# Mutating a minibinder against a Hymenobacter IPExxxVDY family protein

The target is an IPExxxVDY family protein from Hymenobacter, possibly a single domain of it.

Target sequence: MTNSIITFSAAYDDGLGIFDVTIRHRAIEAHMHFYGEPDAWNQFGKQLLSFPRSAVDCVTFEAGSNAQDQDFLILQAYCYNAGGHSALKVVVADNHNDPSRYRLEFSIPAEPASLNKLGRLLSGWQIENNSEIVWEAQVS

Starting minibinder: SYAEEYLKYLLKEPKERIKELQKAPEEEKLEIINEILEILNAIMENEEFPEKYREKAKDIFLLHRKMQKRAEAQ

Modelled complex:
């Protein structure tokens, strides 16, 4: 059994967070590079701490724009059945023209406790002091 | 100091190039990454700059070095 892994990397300068995400799931390896508020991952992490608040809860992170000519990332924790099972949805895409255009969309099964752990890792991440964190998805 | 002011200018240019990566066509990304790395390496190697600026440039450099290696492997 090979668990899925997400590696979050960051650098910081003068109010700007500079981020890289590498996602390995089954035969897929996806990469996304973006920048934004230094606390962007902290804010997503805080929302994950109490996930799920209900059987229809979801918590979403977005980076970039679905607008033309920009790379785009979605990470969304959600419940996918009435038994309370959960997953992390991943979208990595750009809006370039062919032949450079790509879009990847898949879900990583992960139990609520595993997503809560991701929440603790991200909410406590001080990107000035630690350039990288790693999360391994657990299904049980 | 004048060195710190000059360094702030240099870091502004790499940060603008970083923003360009998110919008650049795939075939242009490696050239932009190489330009970012060249500028940051020059900052890292100049012992006249304060240690904090060289360390900051190194952090940004290492992040983009990962991108460079991935692009060259393709």
């Amino acid at each position: 059994m090979t668990n899925s892994i997400i590696t979050f990397s960051a650098a910081y300068d003068d109010g700007l967070g500079i981020f890289d995400v590498t996602i390995r799931h089954r035969a897929i390896e996806a990469h996304m590079h973006f920048y934004g508020e230094p606390d962007a991952w902290n804010q997503f992490g805080k929302q994950l701490l109490s996930f799920p608040r209900s059987a229809v809860d979801c918590v979403t992170f977005e980076a970039g724009s679905n607008a033309q000519d920009q790379d785009f990332l979605i990470l969304q924790a959600y419940c996918y059945n009435a038994g309370g099972h959960s997953a992390l949805k991943v979208v990595v895409a750009d809006n370039h023209n062919d032949p450079s255009r790509y879009r990847l969309e898949f879900s990583i099964p992960a139990e609520p406790a595993s997503l809560n752990k991701l929440g603790r890792l991200l909410s406590g991440w001080q990107i000035e002091n630690n350039s990288e964190i790693v999360w391994e998805a657990q299904v049980s | 100091s004048y060195a710190e002011e000059y360094l702030k200018y240099l870091l502004k240019e790499p940060k603008e190039r970083i923003k360009e990566l998110q919008k650049a066509p795939e075939e242009e990304k490696l050239e932009i990454i190489n330009e970012i790395l060249e500028i940051l390496n020059a900052i890292m190697e100049n012992e006249e700059f304060p240690e904090k600026y060289r360390e900051k440039a190194k952090d940004i450099f290492l992040l983009h070095r990962k991108m460079q290696k991935r692009a060259e492997a393709q």

Every structure and binding outcome here comes from prediction rather than measurement.

## Helix 1 and the target's strands

The first candidate combined L21M and K23E in helix 1 with L63M in helix 3, and its predicted interaction with the target suffered badly. The binder's L63 had packed against the target's S9, A10 and I18, while its L21 and K23 made only glancing contact. K23E put a negative charge near the target's D69, which may have been unfavorable, but the variant had no reliable pose and the mutations could not be judged separately.

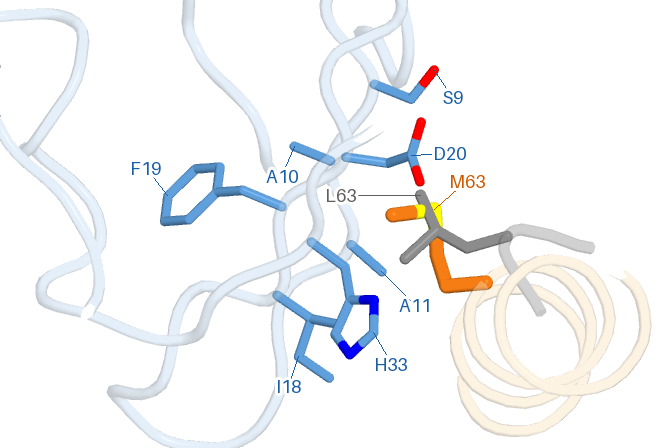
L63M beside the target's S9, A10, A11, I18, F19, D20 and H33, with the old side chain gray, the new one orange and target residues blue. These views use one predicted model apiece and draw its polar contacts as dashes; a bond that most other predictions lack is treated as absent in the text.

The next candidate, Q22H, was predicted to bind far less strongly than the reference, still the starting design. The binder's Q22 had packed against the target's F34 and D71 and hydrogen-bonded to the D71 backbone. A stiff histidine ring may not fit where a flexible amide did, though there was no trustworthy placement to check.

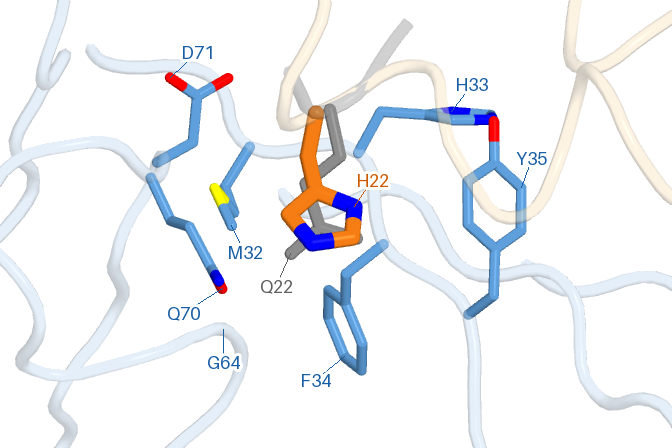
Q22H with the target's M32, H33, F34, Y35, Q70 and D71.

With L21M and the helix 2 mutation E26I, the predicted strength of binding shrank. The binder's L21 had only brushed the target's H33 and D71, and its E26 had grazed S100. Such faint contacts did not explain why the variant failed to dock convincingly.

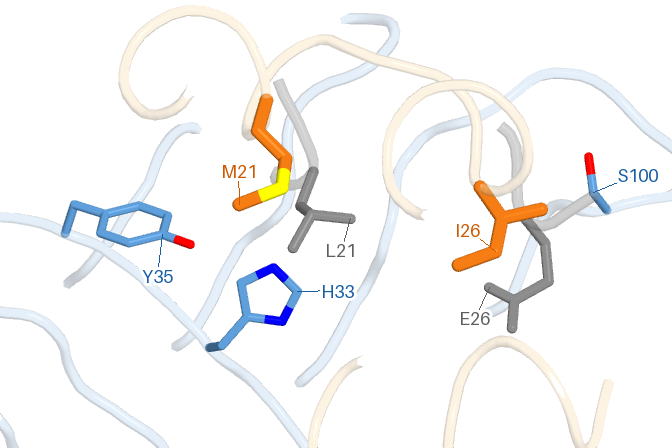
L21M and E26I with the target's H33, Y35 and S100.

## Helices 1 and 3 and the loop after helix 1

As for L11D, I18T and R70I together, the binder ended up binding worse in the prediction. The binder's R70 had formed a salt bridge with the target's D20 and a hydrogen bond with H31, neither of which an isoleucine side chain can make. I18T shrank a side chain that had packed on the target's own I18, and L11D placed an acid near the target's D13. With the pose uncertain, any of these could have mattered.

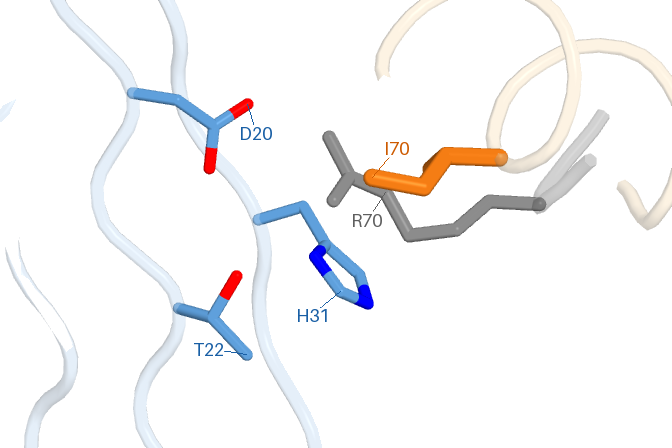
R70I with the target's D20, T22 and H31.

The modelled interaction of the Q22E variant with the target suffered severely, and no clear binding position emerged. Glutamate has nearly the shape of glutamine, but it cannot donate a side-chain hydrogen bond and would bring a negative charge close to the target's D71. Together with Q22H, this suggested that the starting pose depended on the glutamine itself.

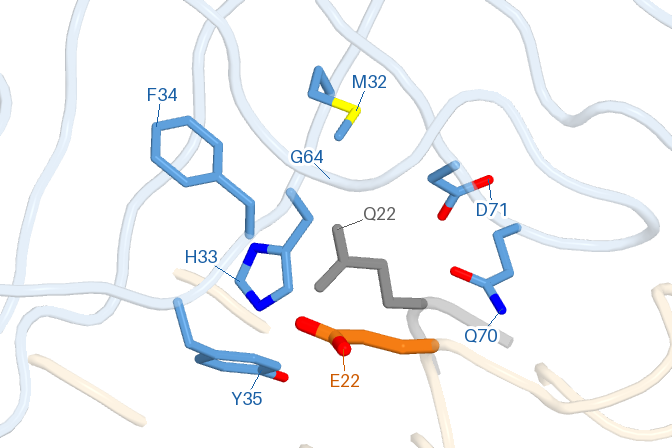
Q22E with the target's M32, H33, F34, Y35, Q70 and D71.

A candidate carrying A24F, L63M and R70S was expected to bind much less strongly than the reference. The binder's A24, in the loop after helix 1, had hydrogen-bonded through its backbone to the target's H96, and a bulky ring might have crowded that approach. Serine at binder position 70 could not replace arginine's salt bridge to the target's D20. Both explanations remained guesses without a dependable pose.

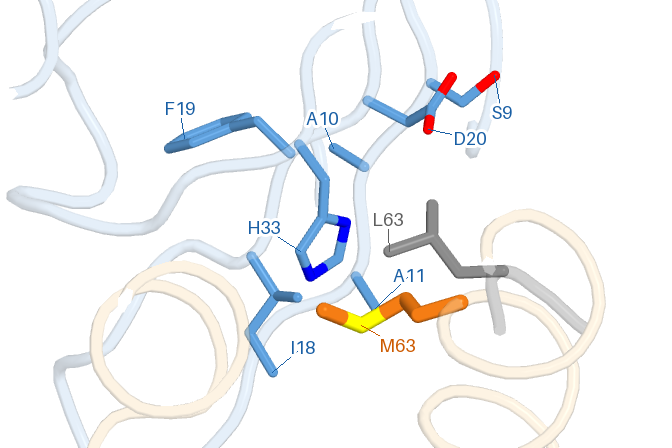
L63M with the target's S9, A10, A11, I18, F19, D20 and H33, the variant overlaid on the earlier design's pose.

## The target's loops around D13 and H96

For the candidate with P14K, P25K and E26I, the predicted strength of binding grew, and it became the reference. The binder's P14 had made no lasting contact, whereas K14 formed a salt bridge with the target's D13. In the binder's loop, K25 packed on the target's D69, where proline had only skimmed H96. The neighboring I26 now lay against H96.

The whole pose also shifted. The binder's K15 traded its salt bridge with the target's D13 for one with D14 and left L16. The binder's Q22 took over from K19 in packing on the target's Y35, and its I60 gained contact with D13. Lysines plausibly suited these acidic loops, but the gain belonged to the set, especially as E26I had already appeared in a weaker candidate.

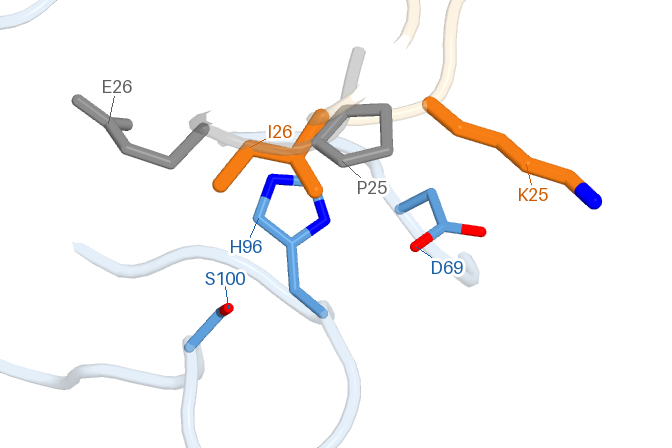
E26I and P25K with the target's D69, H96 and S100.

## Helix 3 along the target's strands

As for H64F, the binder ended up with far worse predicted binding. In the shifted pose, the binder's H64 had packed on the target's I18 and hydrogen-bonded to Y35. Phenylalanine, whose ring has no nitrogen for such a bond, held no stable contact. The binder's I60 also lost the target's I18, and its R70 lost a hydrogen bond to T22, suggesting that the histidine helped seat much of helix 3.

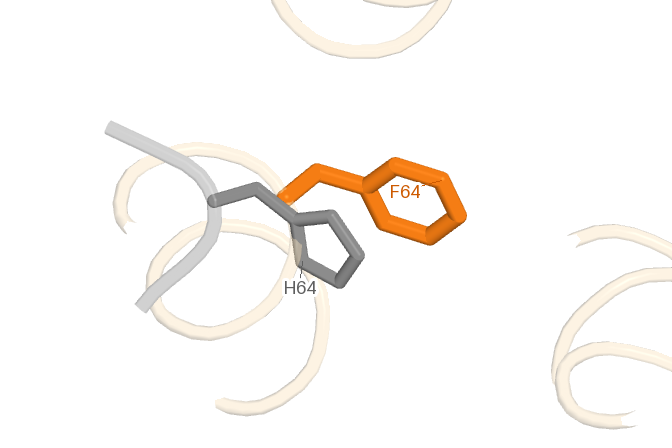
H64F with the old binder overlaid on the new pose and no target residue near enough to draw.

The predicted interaction between the target and the I26R, R70Y variant was essentially unaffected, so the reference stayed. Where I26 had packed on the target's H96, R26 made a salt bridge with D94, hydrogen-bonded to the S100 backbone and packed on S100 and Y102. Y70 gave up arginine's bonds to the target's D20, T22 and H31, but still lay against H31 and hydrogen-bonded to E29. Either both swaps were tolerated, or a gain at one offset a loss at the other.

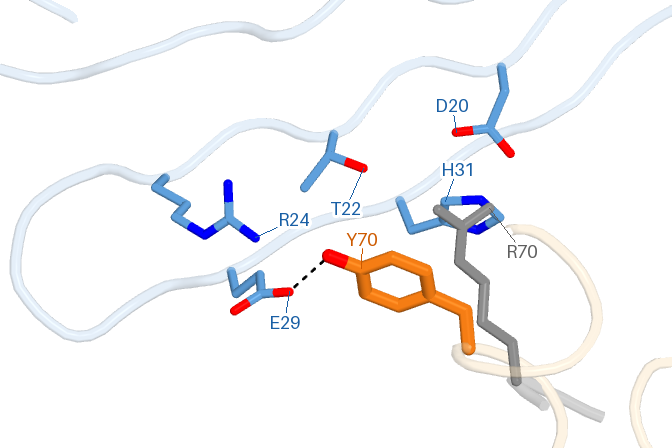
R70Y with the target's D20, T22, R24, E29 and H31.

The candidate with Q22M, L63M and H64I was predicted to bind less strongly than the reference. The binder's M22 packed on the target's Y35, as glutamine had, and its M63 reached D20 but lost the target's I18. Like phenylalanine before it, isoleucine at binder position 64 found no steady partner. Losing the histidine was thus a likely cause, though not an isolated one.

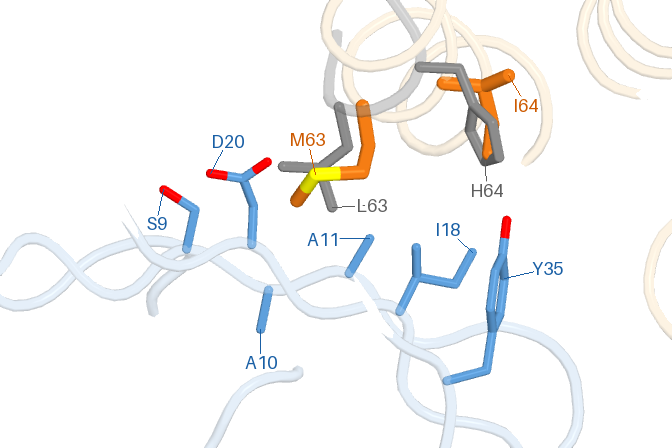
L63M and H64I with the target's S9, A10, A11, I18, D20 and Y35.

With L63M alone, the computed strength of binding grew, making this the new reference. Leucine had covered the target's S9, A10, A11 and I18. Methionine let go of A11 but added F19 and D20, so its longer, unbranched side chain may have spread better across the two strands. It had appeared in three weaker candidates, a reminder that companions or a different pose can hide a useful mutation.

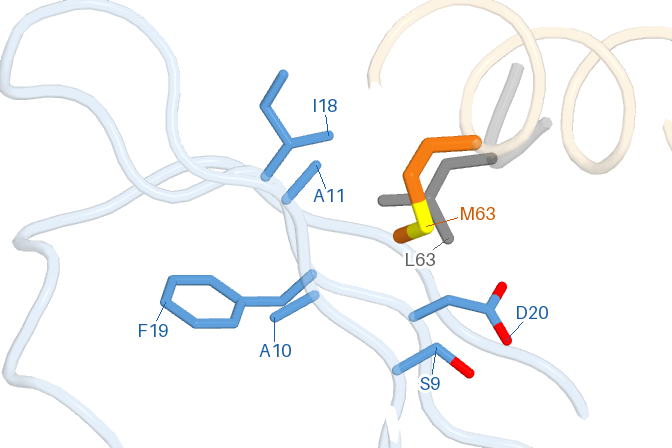
L63M with the target's S9, A10, A11, I18, F19 and D20.

## Around the target's Y12, D13 and Y35

As for K14L, the binder ended up binding far worse in the model. Lysine's salt bridge with the target's D13 gave way to a faint touch from leucine. The binder's K25 also lost the target's D69, and new packing between the binder's I18 and the target's L16 evidently did not compensate. This single mutation pointed to the positive charge at binder position 14 as an anchor.

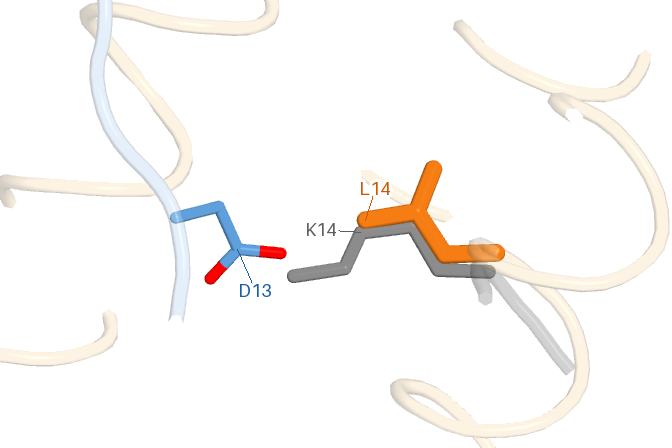
K14L with the target's D13.

Pairing L21M with K56N benefited the predicted interaction, and this candidate became the reference. The binder's M21 packed on the target's Y35, just as leucine had. In helix 3, K56 had barely reached the target's Y12, while N56 hydrogen-bonded to its backbone. A short amide suits an exposed backbone group, but neither mutation was tried alone, so the credit could not be divided.

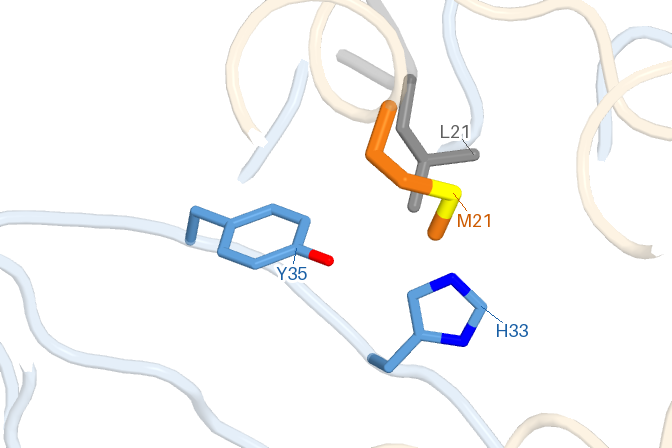
L21M with the target's H33 and Y35.

## Binder contacts from the target's S9 to Y35

The M63Q variant was expected to bind about as strongly as the reference and was not carried forward. Glutamine kept methionine's packing on the target's S9, A10, A11 and I18, lost F19 and D20, and added a hydrogen bond to S9. That bond may have made up for the smaller footprint, suggesting that this site accepted a long, flexible side chain whether polar or nonpolar.

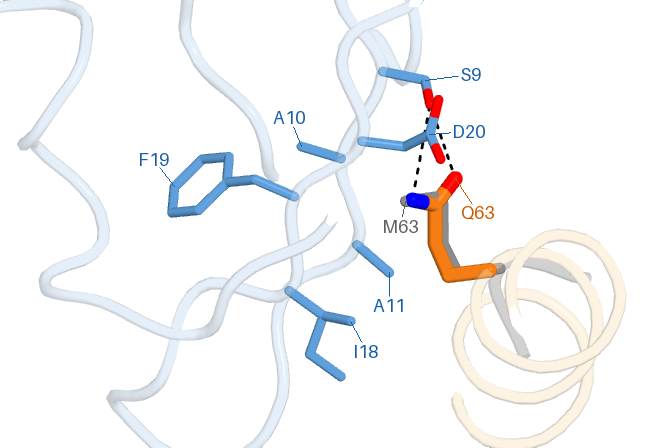
M63Q with the target's S9, A10, A11, I18, F19 and D20.

For K14P, N56F and M67A together, the predicted strength of binding shrank sharply, and no credible pose remained. The binder's K14 had paired with the target's D13, its N56 had bonded to the Y12 backbone, and its M67 had packed on H33. The replacements removed a charge, an amide and most of a packing side chain. The result agreed with K14L, although all three could have contributed.

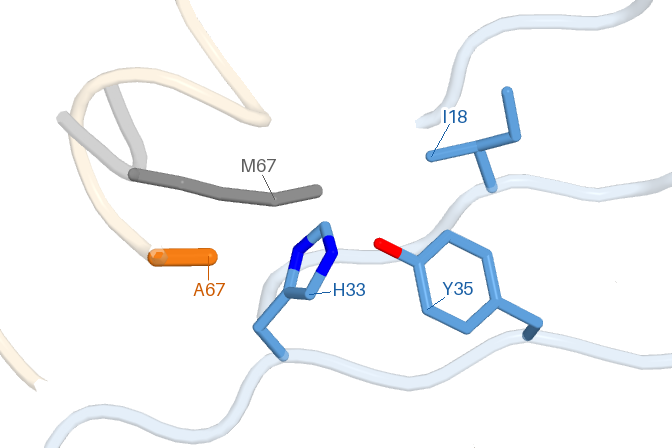
M67A with the target's I18, H33 and Y35.

As for M21L, Q22A and N56K, the binder ended up with much worse predicted binding. The contacts did not explain it: binder positions 21 and 22 still packed on the target's Y35, and lysine now made the same Y12 backbone bond as asparagine. Two of the mutations undid the previous gain, and alanine may have covered Y35 less well than glutamine.

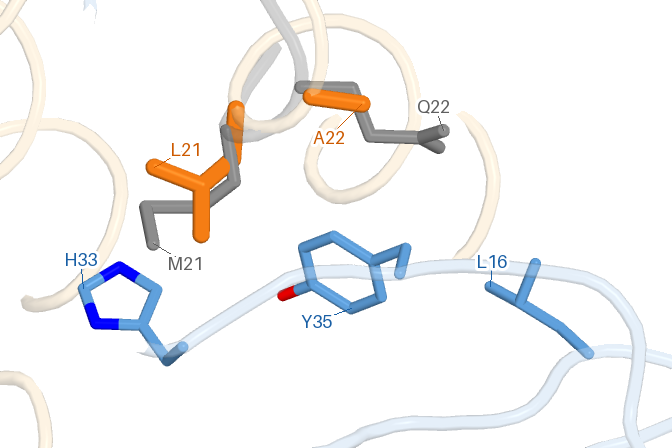
Q22A and M21L with the target's L16, H33 and Y35.

## What the predictions favor for this target

The best design carried P14K, L21M, P25K, E26I, K56N and L63M. It was predicted to bind far better than the start, with a confidently modelled interface.

Final minibinder: SYAEEYLKYLLKEKKERIKEMQKAKIEEKLEIINEILEILNAIMENEEFPEKYRENAKDIFLMHRKMQKRAEAQ

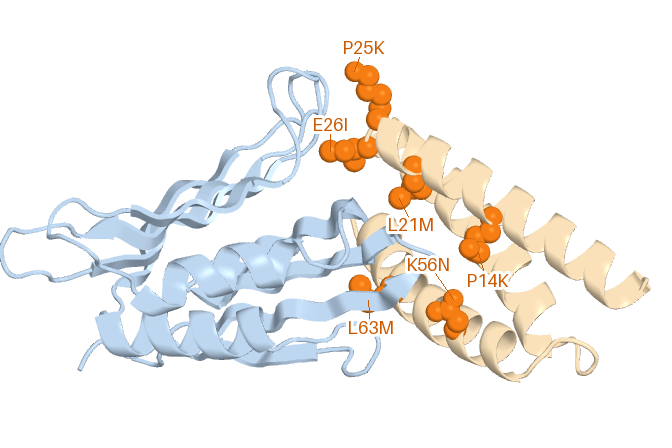
The final complex, with the target pale blue, the binder pale orange and side chains that differ from the start as orange spheres.

The predictions favored positive charge opposite the target's acids, above all binder K14 against D13. Binder K15, K29 and R70 paired with the target's D14, D71 and D20, though tyrosine could stand in at position 70 when accompanied by I26R.

Across the target's strands, the models preferred a long, flexible methionine or glutamine at binder position 63, and histidine at 64 to pack on the target's I18 and bond to Y35. The binder's I18, M21 and Q22 also gathered on Y35, while its M67 covered H33. At the edges, binder N56 met the target's Y12 backbone and binder I26 lay on the loop around H96, though neither was tested alone.

The changes to avoid were removing the binder's charge at 14, putting a purely hydrophobic residue at 64, and replacing Q22, since every candidate that did so had weaker predicted binding.